Reading an antibody interface with a DUF695 protein, edit by edit

The starting design is an antibody Fv, a paired heavy and light variable domain, modelled against the strands and neighboring loops of a DUF695 domain-containing protein from Actinoplanes. The structures and binding effects here are all computed rather than measured, so they may be mistaken.

Target: MTEQAVQIGLDLDGEGLPTSEQVAAVRRLERSIEAAIAADDTGELDGDEFGGGQVTLYLYGPDADRLLASVEQLVKDFPAADRWAELRYGDLDDPSALERRIQL

Starting design: VH: EVQLLESGPGLVKPSQTLSLTCTVSGGSFKRKRFVVSWIRQHPGKGLEWIGYIYKSGSTYYNPSLKSRVAMSVDTSKNQFSLTLSSVTAADTAVYYCARQRNFFRRLDIWGQGTLVTVSS VL: DIQMTQSPSSLSASVGDRVTIACRASQSIGYYLNWYQQKPGKAPKLLIYATSILASGVPSRFSGSGSGTDFTLTISSVRPEDFATYFCQQAYSPPLTFGQGTKVDIK

The predicted pose of the binder on its target:
Amino acid sequence: MTEQAVQIGLDLDGEGLPTSEQVAAVRRLERSIEAAIAADDTGELDGDEFGGGQVTLYLYGPDADRLLASVEQLVKDFPAADRWAELRYGDLDDPSALERRIQL
Amino acid sequence: EVQLLESGPGLVKPSQTLSLTCTVSGGSFKRKRFVVSWIRQHPGKGLEWIGYIYKSGSTYYNPSLKSRVAMSVDTSKNQFSLTLSSVTAADTAVYYCARQRNFFRRLDIWGQGTLVTVSS
Amino acid sequence: DIQMTQSPSSLSASVGDRVTIACRASQSIGYYLNWYQQKPGKAPKLLIYATSILASGVPSRFSGSGSGTDFTLTISSVRPEDFATYFCQQAYSPPLTFGQGTKVDIK
């Protein structure tokens, strides 16, 4: 089965480590994302990572466009200085897989 | 924060097998899709990519080394392993493990490196 | 394999200088080009990916441009901590390959 990916980037307008309030806000977003991808059966959330004033959310599924669509409004509504998505339309080791970066 | 640290013997005799481990510490190893690349840097030369391994155990090796290289993961120890068989002096290098991001095959977190010398 | 060739092999610069480093691929790699900085005795550090996107925490004096086969890393006003060796890396197809490096020394 081909695995596609969506990586959500959020700029939290800071440096280094996040505040406890920022972490809590991201955890709430993640719960909403998990609910949305479960409802639409578009994939899974495979965790997050904070660093450099940003957070990355790791999403995977069979169709990156459908996966992004299921969570896009939740991401757009999240208060952040900047938001983007990186999409991969195939397995990591597939040299023909297209990749895109989308401003949200 | 994710950190990577290589370990293994510094000296290996010709024709033997070089074995290294990369220990992952920090928060993000919980993710199912964690990818480690191995890279080496020959003395006075540039960087050579050896291959990568998913936390799931799936691998992709540089064709130039494929016949001699093997990689594995022990998820209970947060460790990735590299073996390189039938070594010669040409395998002398600093060996790095690095986290490979799923997008644009970028290596965004590197271990500090470990020198392996192949000598009689 | 896709060969990556950097120029110059070395250069000298004074603090405050604009520094440019070129990287050429043996075939088109689109925008799949990453840059790394390496200081003596240290591991490489990711600076730029996908030609022009700054990695987290990298100062804005670093920039990248190019496409296809020809790429450039620019340091707009070099600082003491920027004296290092810089490597480009193609991310288009495995095996991943690196340029031979460009050493930037203090003048």
């Amino acid at each position: 089965m081909t695995e596609q990916a969506v990586q959500i980037g959020l700029d939290l307008d800071g440096e280094g480590l996040p505040t406890s309030e920022q972490v809590a806000a991201v955890r709430r977003l993640e719960r909403s994302i998990e609910a949305a991808i479960a409802a639409d059966d578009t994939g899974e959330l495979d965790g997050d990572e904070f660093g450099g004033g940003q957070v990355t959310l790791y999403l995977y599924g069979p169709d990156a466009d459908r996966l992004l669509a299921s969570v896009e409004q939740l991401v757009k509504d999240f208060p952040a200085a900047d938001r983007w998505a990186e999409l991969r339309y195939g397995d990591l080791d597939d040299p023909s897989a297209l990749e895109r970066r989308i401003q949200l | 924060e994710v950190q990577l640290l290589e370990s293994g013997p510094g000296l290996v005799k010709p024709s033997q097998t070089l074995s290294l481990t990369c220990t992952v510490s920090g928060g993000s190893f919980k993710r199912k899709r964690f990818v480690v690349s191995w890279i080496r840097q020959h003395p006075g030369k540039g960087l050579e990519w050896i291959g990568y391994i998913y936390k799931s155990g799936s691998t992709y090796y540089n064709p130039s080394l494929k016949s001699r290289v093997a990689m594995s993961v022990d998820t209970s120890k947060n460790q990735f392993s590299l073996t390189l068989s039938s070594v010669t002096a040409a395998d002398t290098a600093v060996y790095y493990c690095a986290r490979q991001r799923n997008f644009f095959r970028r290596l965004d977190i590197w271990g500090q490196g470990t020198l392996v010398t192949v000598s009689s | 394999d896709i060969q990556m060739t950097q120029s110059p092999s070395s250069l000298s610069a004074s603090v405050g200088d604009r520094v440019t480093i070129a990287c050429r691929a043996s075939q088109s790699i689109g925008y799949y080009l990453n840059w790394y900085q390496q200081k003596p005795g240290k591991a490489p550090k990711l600076l730029i990916y996908a030609t022009s996107i700054l990695a987290s925490g990298v100062p804005s004096r670093f920039s990248g441009s190019g496409s296809g086969t020809d790429f450039t890393l620019t340091i707009s006003s070099v600082r003491p901590e920027d004296f290092a060796t810089y490597f480009c890396q193609q991310a288009y197809s495995p095996p991943l390959t690196f340029g031979q490096g460009t050493k930037v020394d203090i003048k």

Residues are numbered sequentially along each chain, with binder residues marked heavy or light. Heavy CDR1 faces an acidic patch around target Glu44 and Asp46. Heavy CDR3 lies across the strands bearing target Gln7, Tyr60 and Arg88, and reaches the loop at target Leu92. The light chain meets target Glu86, Glu99 and Arg101. Each trial is compared with the template, meaning the best design so far.

What happens with heavy Arg33 to Phe together with heavy Phe103 to Trp? The arginine forms salt bridges with target Glu3, Glu44 and Asp46 and rests against Tyr60. The phenylalanine lies over target Ala5 to Gln7 and Glu86 to Arg88.

Result: The pair is computed to be strongly unfavorable, and the template stays. The variant cannot be placed reliably on the target. Lost charge pairing or added bulk could be responsible, and this trial cannot separate them.

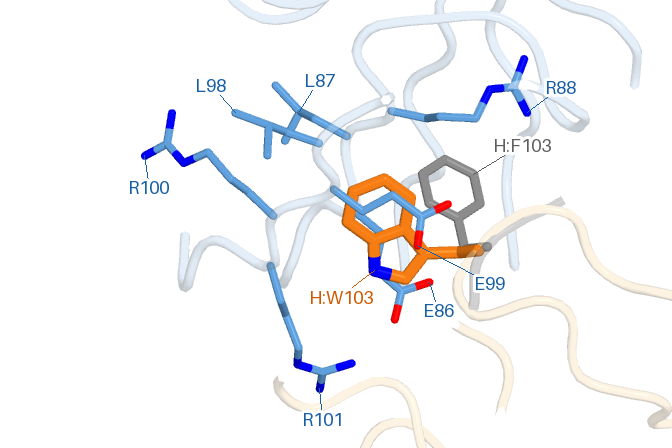
Heavy Phe103 to Trp, laid onto the earlier design's pose near target Glu86, Arg88 and Glu99, with the old side chain gray, the new one orange and target residues blue. Dashes in these pictures mark polar contacts in a single prediction; some don't hold up in repeat predictions, and the text doesn't count them.

What about heavy Arg33 to Phe alone? This removes the charge facing target Glu3, Glu44 and Asp46 while leaving heavy Phe103 in place.

Result: Again the edit is computed to be strongly unfavorable, with no dependable pose, and it is dropped. It can account for the previous loss by itself, leaving the tryptophan's effect unknown. At this stage, the design probably relies on those salt bridges to hold its position.

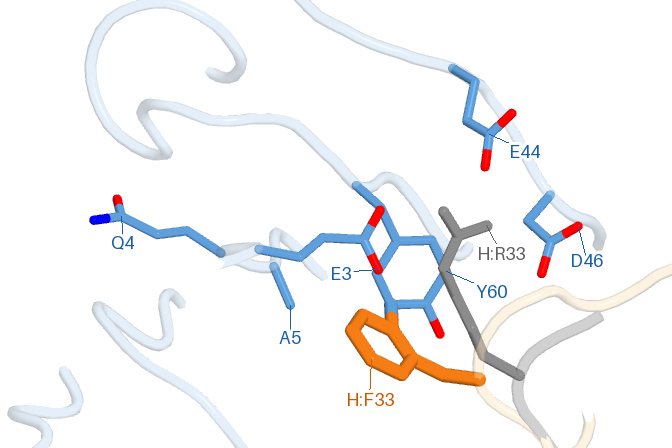
Heavy Arg33 to Phe, with target Glu3, Glu44, Asp46 and Tyr60.

How does light Tyr32 to Lys fare? The tyrosine leans on target Glu99 and hydrogen bonds to its backbone.

Result: This edit is computed to be favorable and enters the template. The lysine forms a salt bridge with target Glu99 and a hydrogen bond to the backbone of Ala97, although heavy Asn102 loses touch with target Tyr60. A flexible, positive side chain likely suits this acidic stretch better than a neutral ring.

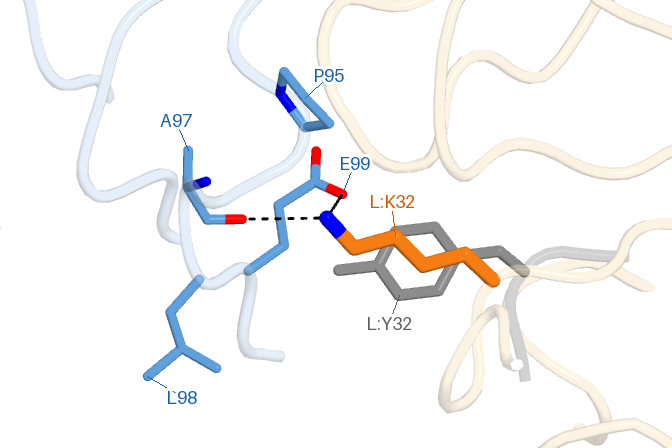
Light Tyr32 to Lys, with target Pro95, Ala97 and Glu99.

What does heavy Phe103 to Val do? The ring spans target Ala5 to Gln7 on one strand and Glu86 to Arg88 on another.

Result: The change is computed to be strongly favorable and is carried forward. Valine gives up target Ala5 and Val6 but keeps the rest. Next door, heavy Phe104 gains contact with target Arg100 and Arg101, and light Tyr31 adds a hydrogen bond to target Glu99, while heavy Arg101 loses its bond to target Tyr58. The smaller side chain may let the loop settle more closely onto the strands.

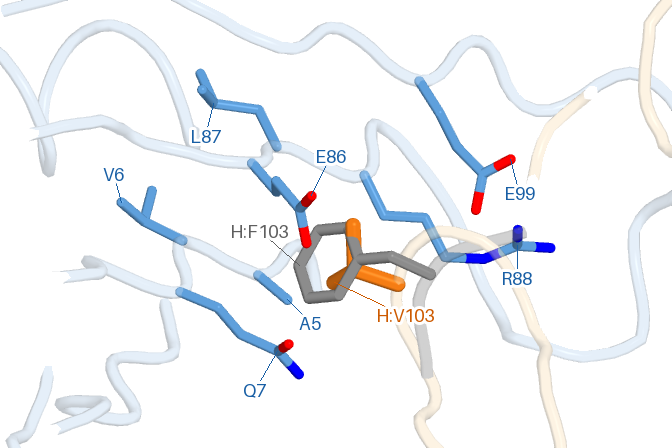
Heavy Phe103 to Val, with target Ala5, Gln7, Glu86 and Arg88.

What comes of light Tyr31 to Thr combined with light Pro94 to Phe? The tyrosine hydrogen bonds to target Glu99, including its backbone, while the proline makes no lasting contact.

Result: Together they are computed to be favorable, and both join the template. Threonine lets go of the target, but the phenylalanine lies against target Leu92 and Asp93. Heavy Val103 also reaches target Glu99, and heavy Arg105 meets target Arg88. Covering the hydrophobic leucine plausibly outweighs the lost bonds, though neither edit is tested alone.

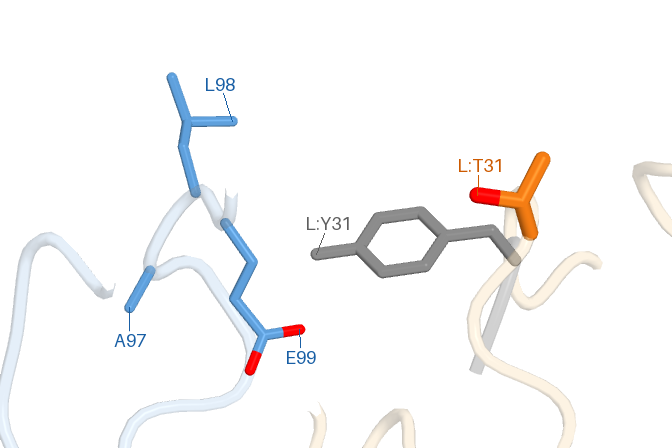
Light Tyr31 to Thr, with target Ala97, Leu98 and Glu99.

How does the design respond to heavy Val35 to Ile plus heavy Asn102 to Tyr? In the template, both positions touch target Leu92.

Result: The combination is computed to be favorable, so both edits are kept. Isoleucine only grazes the leucine. Tyrosine fits against target Ala5, Tyr60, Arg88, Asp91 and Leu92, and hydrogen bonds to the backbones of Glu3, Gly90 and Leu92. A large ring with a polar tip seems suited to this space between strands and loop, but the credit cannot be divided between the edits.

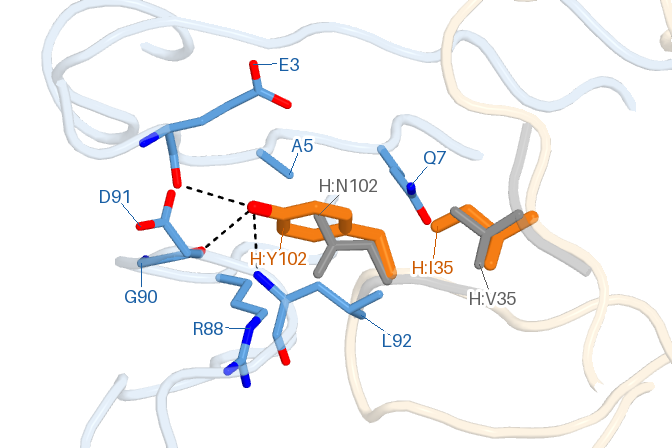
Heavy Asn102 to Tyr and heavy Val35 to Ile, with target Glu3, Ala5, Arg88, Gly90 and Leu92.

What follows from heavy Arg101 to Glu with light Tyr49 to Trp? The arginine now hydrogen bonds to target Gln7. The tyrosine, a framework residue, hydrogen bonds to target Glu86 and Arg101.

Result: The pair is computed to be neutral and is not adopted. Glutamate touches and hydrogen bonds to target Tyr58, and heavy Val103 gains a backbone bond with target Gln7. Tryptophan, lacking the hydroxyl, only brushes the tyrosine's partners. Gains and losses may cancel.

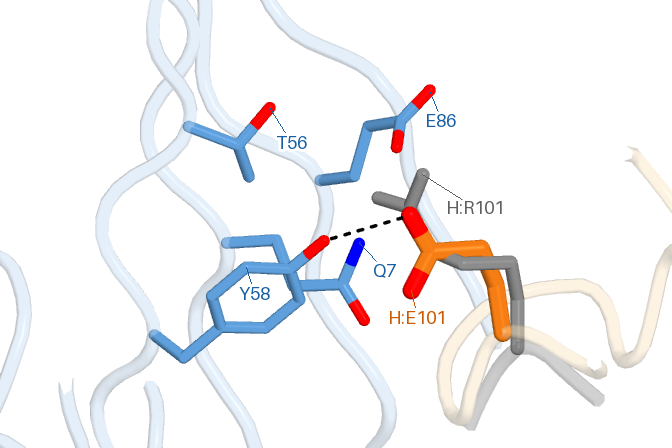
Heavy Arg101 to Glu, with target Gln7, Tyr58 and Glu86.

What is the effect of light Tyr92 to Asn? The ring rests against target Pro95.

Result: The effect is computed to be negligible, and the template stands. Asparagine hardly reaches the proline, while heavy Ile35 sits more firmly against target Leu92. Aromatic rings often pair well with proline, but this contact appears dispensable.

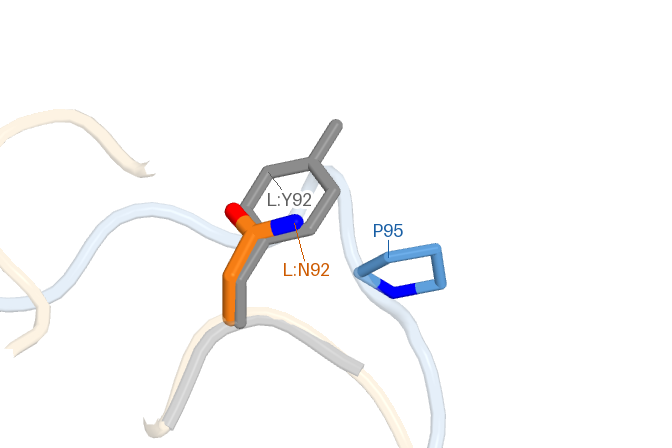
Light Tyr92 to Asn, beside target Pro95.

How does heavy Arg33 to Tyr compare? The arginine still forms salt bridges with target Glu3, Glu44 and Asp46 and touches Tyr60.

Result: The swap is computed to be neutral, so arginine stays. Tyrosine loses the salt bridges but hydrogen bonds to target Glu3, keeping the Tyr60 contact and the backbone bond with Asp46. Why is this so unlike phenylalanine? The hydroxyl may help, but the template has also changed and may now depend less on this patch.

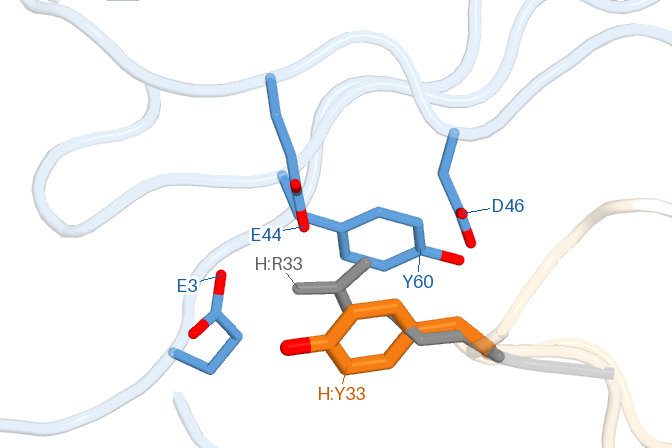
Heavy Arg33 to Tyr, with target Glu3, Glu44, Asp46 and Tyr60.

And heavy Arg33 to Leu together with heavy Arg101 to Glu? These replace the arginine at the acidic patch and the one bonded to target Gln7.

Result: This too is computed to be neutral and is set aside. Leucine keeps the backbone bond with target Asp46 and the contact with Tyr60. Glutamate hydrogen bonds to target Gln7 and Tyr58, and heavy Arg99 also bonds to that tyrosine. Since leucine has neither charge nor hydroxyl, the template probably has enough support elsewhere, though the glutamate could be compensating.

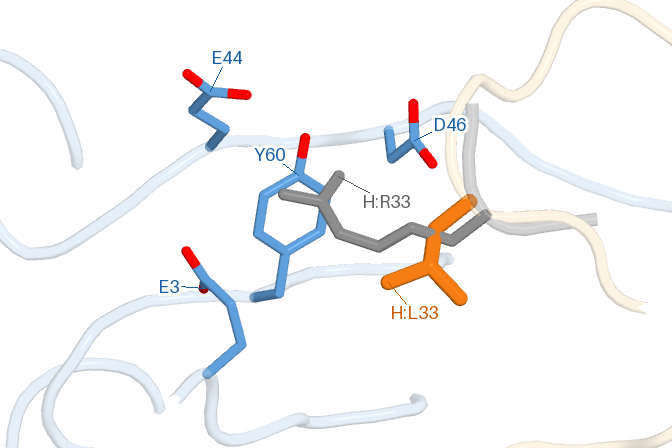
Heavy Arg33 to Leu, with target Glu3, Glu44, Asp46 and Tyr60.

What changes with heavy Lys32 to Tyr? The lysine has a salt bridge with target Glu44 and a backbone hydrogen bond with Asp46.

Result: The edit is computed to make no real difference, and lysine remains. The salt bridge goes, the backbone bond survives, and heavy Arg101 regains contact with target Tyr58. Surface salt bridges compete with water, which may explain the low cost.

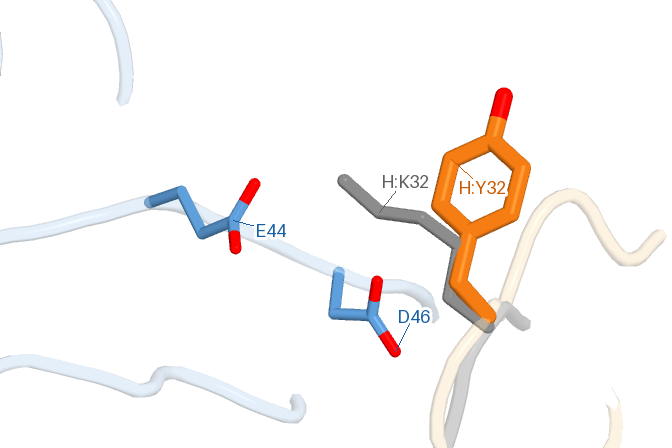
Heavy Lys32 to Tyr, with target Glu44 and Asp46.

What if the edit is heavy Arg101 to Gly? That removes the whole side chain that hydrogen bonds to target Gln7.

Result: Even this is computed to be neutral, leaving the template as it is. Glycine makes only a faint contact with target Leu92, and heavy Phe104 loses touch with target Arg101. The deleted side chain seems to contribute little overall.

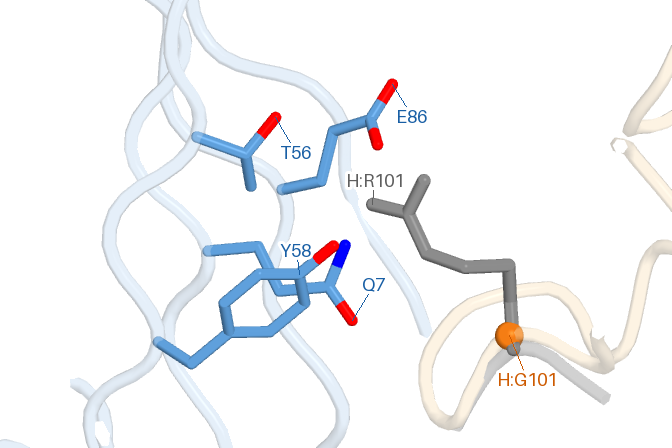
Heavy Arg101 to Gly, with target Gln7, Thr56, Tyr58 and Glu86.

Where does heavy Arg31 to Ile lead? The arginine lies along target Asp46, Gly47 and Tyr58 and now forms a salt bridge with Glu49.

Result: It is computed to be an even trade and is not kept. Isoleucine covers the same surface without the salt bridge, suggesting that coverage here does not require a charge.

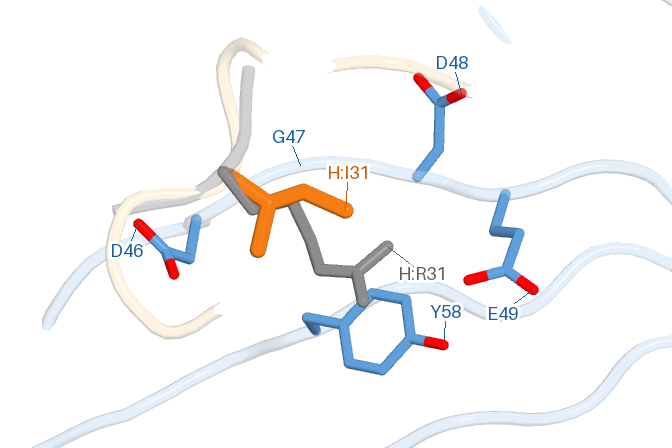
Heavy Arg31 to Ile, with target Asp46, Gly47, Glu49 and Tyr58.

What does light Tyr49 to Glu bring? The tyrosine rests on target Glu86 and hydrogen bonds to both it and target Arg101.

Result: The outcome is computed to be neutral, and tyrosine stays. The new carboxylate sits close to the like charge of target Glu86, but heavy Arg101 gains a salt bridge with that same target residue, perhaps offsetting the repulsion.

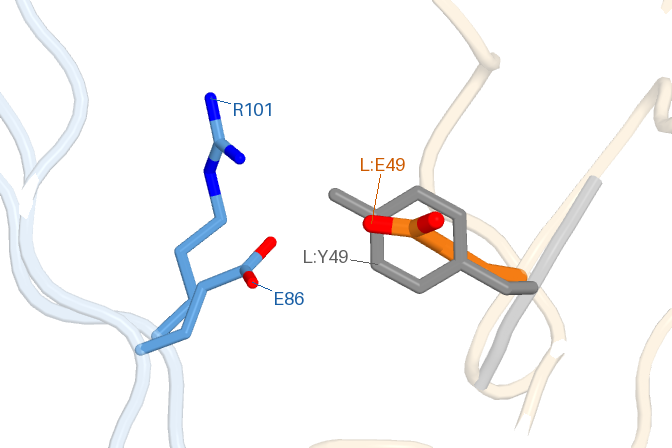
Light Tyr49 to Glu, with target Glu86 and Arg101.

How does light Ser56 to Arg play out? The serine, in light CDR2, only just reaches target Gln54.

Result: With an effect computed to be negligible, the edit is left out. Arginine extends to target Gly52 and Gln54 but finds no salt bridge. Extra contact at this edge apparently adds little.

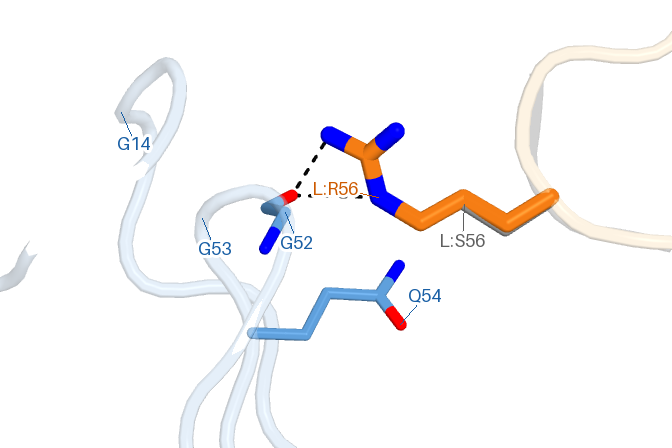
Light Ser56 to Arg, with target Gly52 and Gln54.

What about heavy Arg101 to Leu? This puts a hydrophobic side chain in place of the one bonded to target Gln7.

Result: The change is computed to be neutral, and the template holds. Leucine settles against target Tyr58 and heavy Val103 gains a backbone bond with target Gln7, while heavy Phe104 loses target Arg101. Alongside the glycine and glutamate variants, this suggests a permissive position.

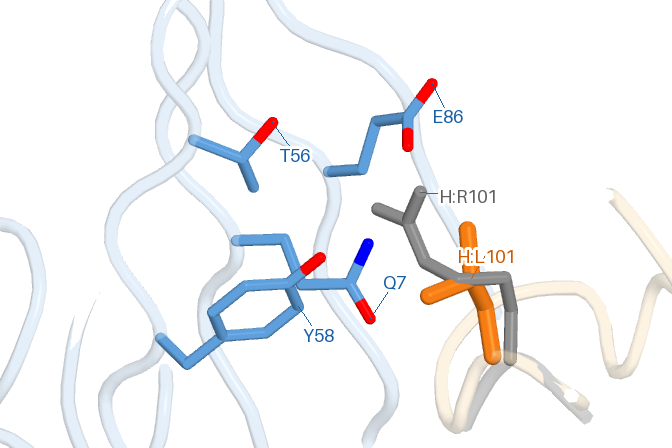
Heavy Arg101 to Leu, with target Gln7, Thr56, Tyr58 and Glu86.

The best design overall is the template from the sixth trial. It carries heavy Val35 to Ile, Asn102 to Tyr and Phe103 to Val, plus light Tyr31 to Thr, Tyr32 to Lys and Pro94 to Phe. Its interface is confidently modelled, and it is computed to be far more favorable than the start.

Final design: VH: EVQLLESGPGLVKPSQTLSLTCTVSGGSFKRKRFIVSWIRQHPGKGLEWIGYIYKSGSTYYNPSLKSRVAMSVDTSKNQFSLTLSSVTAADTAVYYCARQRYVFRRLDIWGQGTLVTVSS VL: DIQMTQSPSSLSASVGDRVTIACRASQSIGTKLNWYQQKPGKAPKLLIYATSILASGVPSRFSGSGSGTDFTLTISSVRPEDFATYFCQQAYSFPLTFGQGTKVDIK

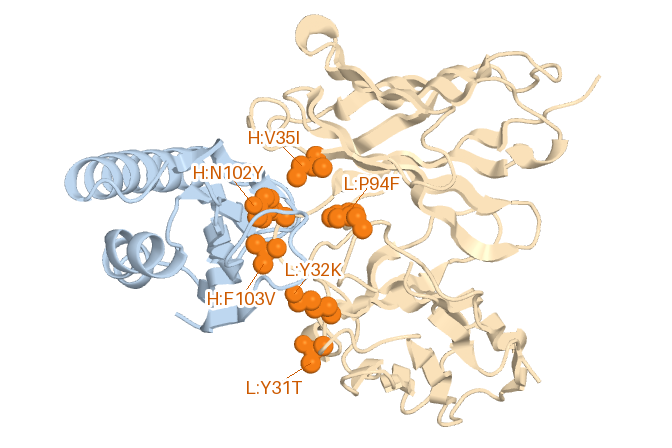
The whole final complex, with the target pale blue, the binder pale orange and the side chains that differ from the start as orange spheres.

So what does this target want? The predictions favor a closely fitting heavy CDR3, with a compact hydrophobic residue at heavy 103 over target Gln7 and Glu86 to Arg88, and heavy Phe104 against target Glu99 to Arg101. They also favor aromatic cover around target Leu92, supplied by heavy Tyr102 and light Phe94, although each arrived with a companion edit. At light 32 they prefer lysine to tyrosine. In the final model it bonds to the backbones of target Pro95 and Ala97 and no longer pairs with Glu99, so its reach may matter as much as its charge.

Heavy 31, 32 and 101 and light 49, 56 and 92 tolerate the replacements tried, with no predicted gain. The things to avoid are a bulky ring at heavy 103 and phenylalanine at heavy 33, at least in a design like the starting one. Arginine facing target Glu3, Glu44 and Asp46 is the safer choice there, and the predictions allow other side chains once the rest of the interface has improved.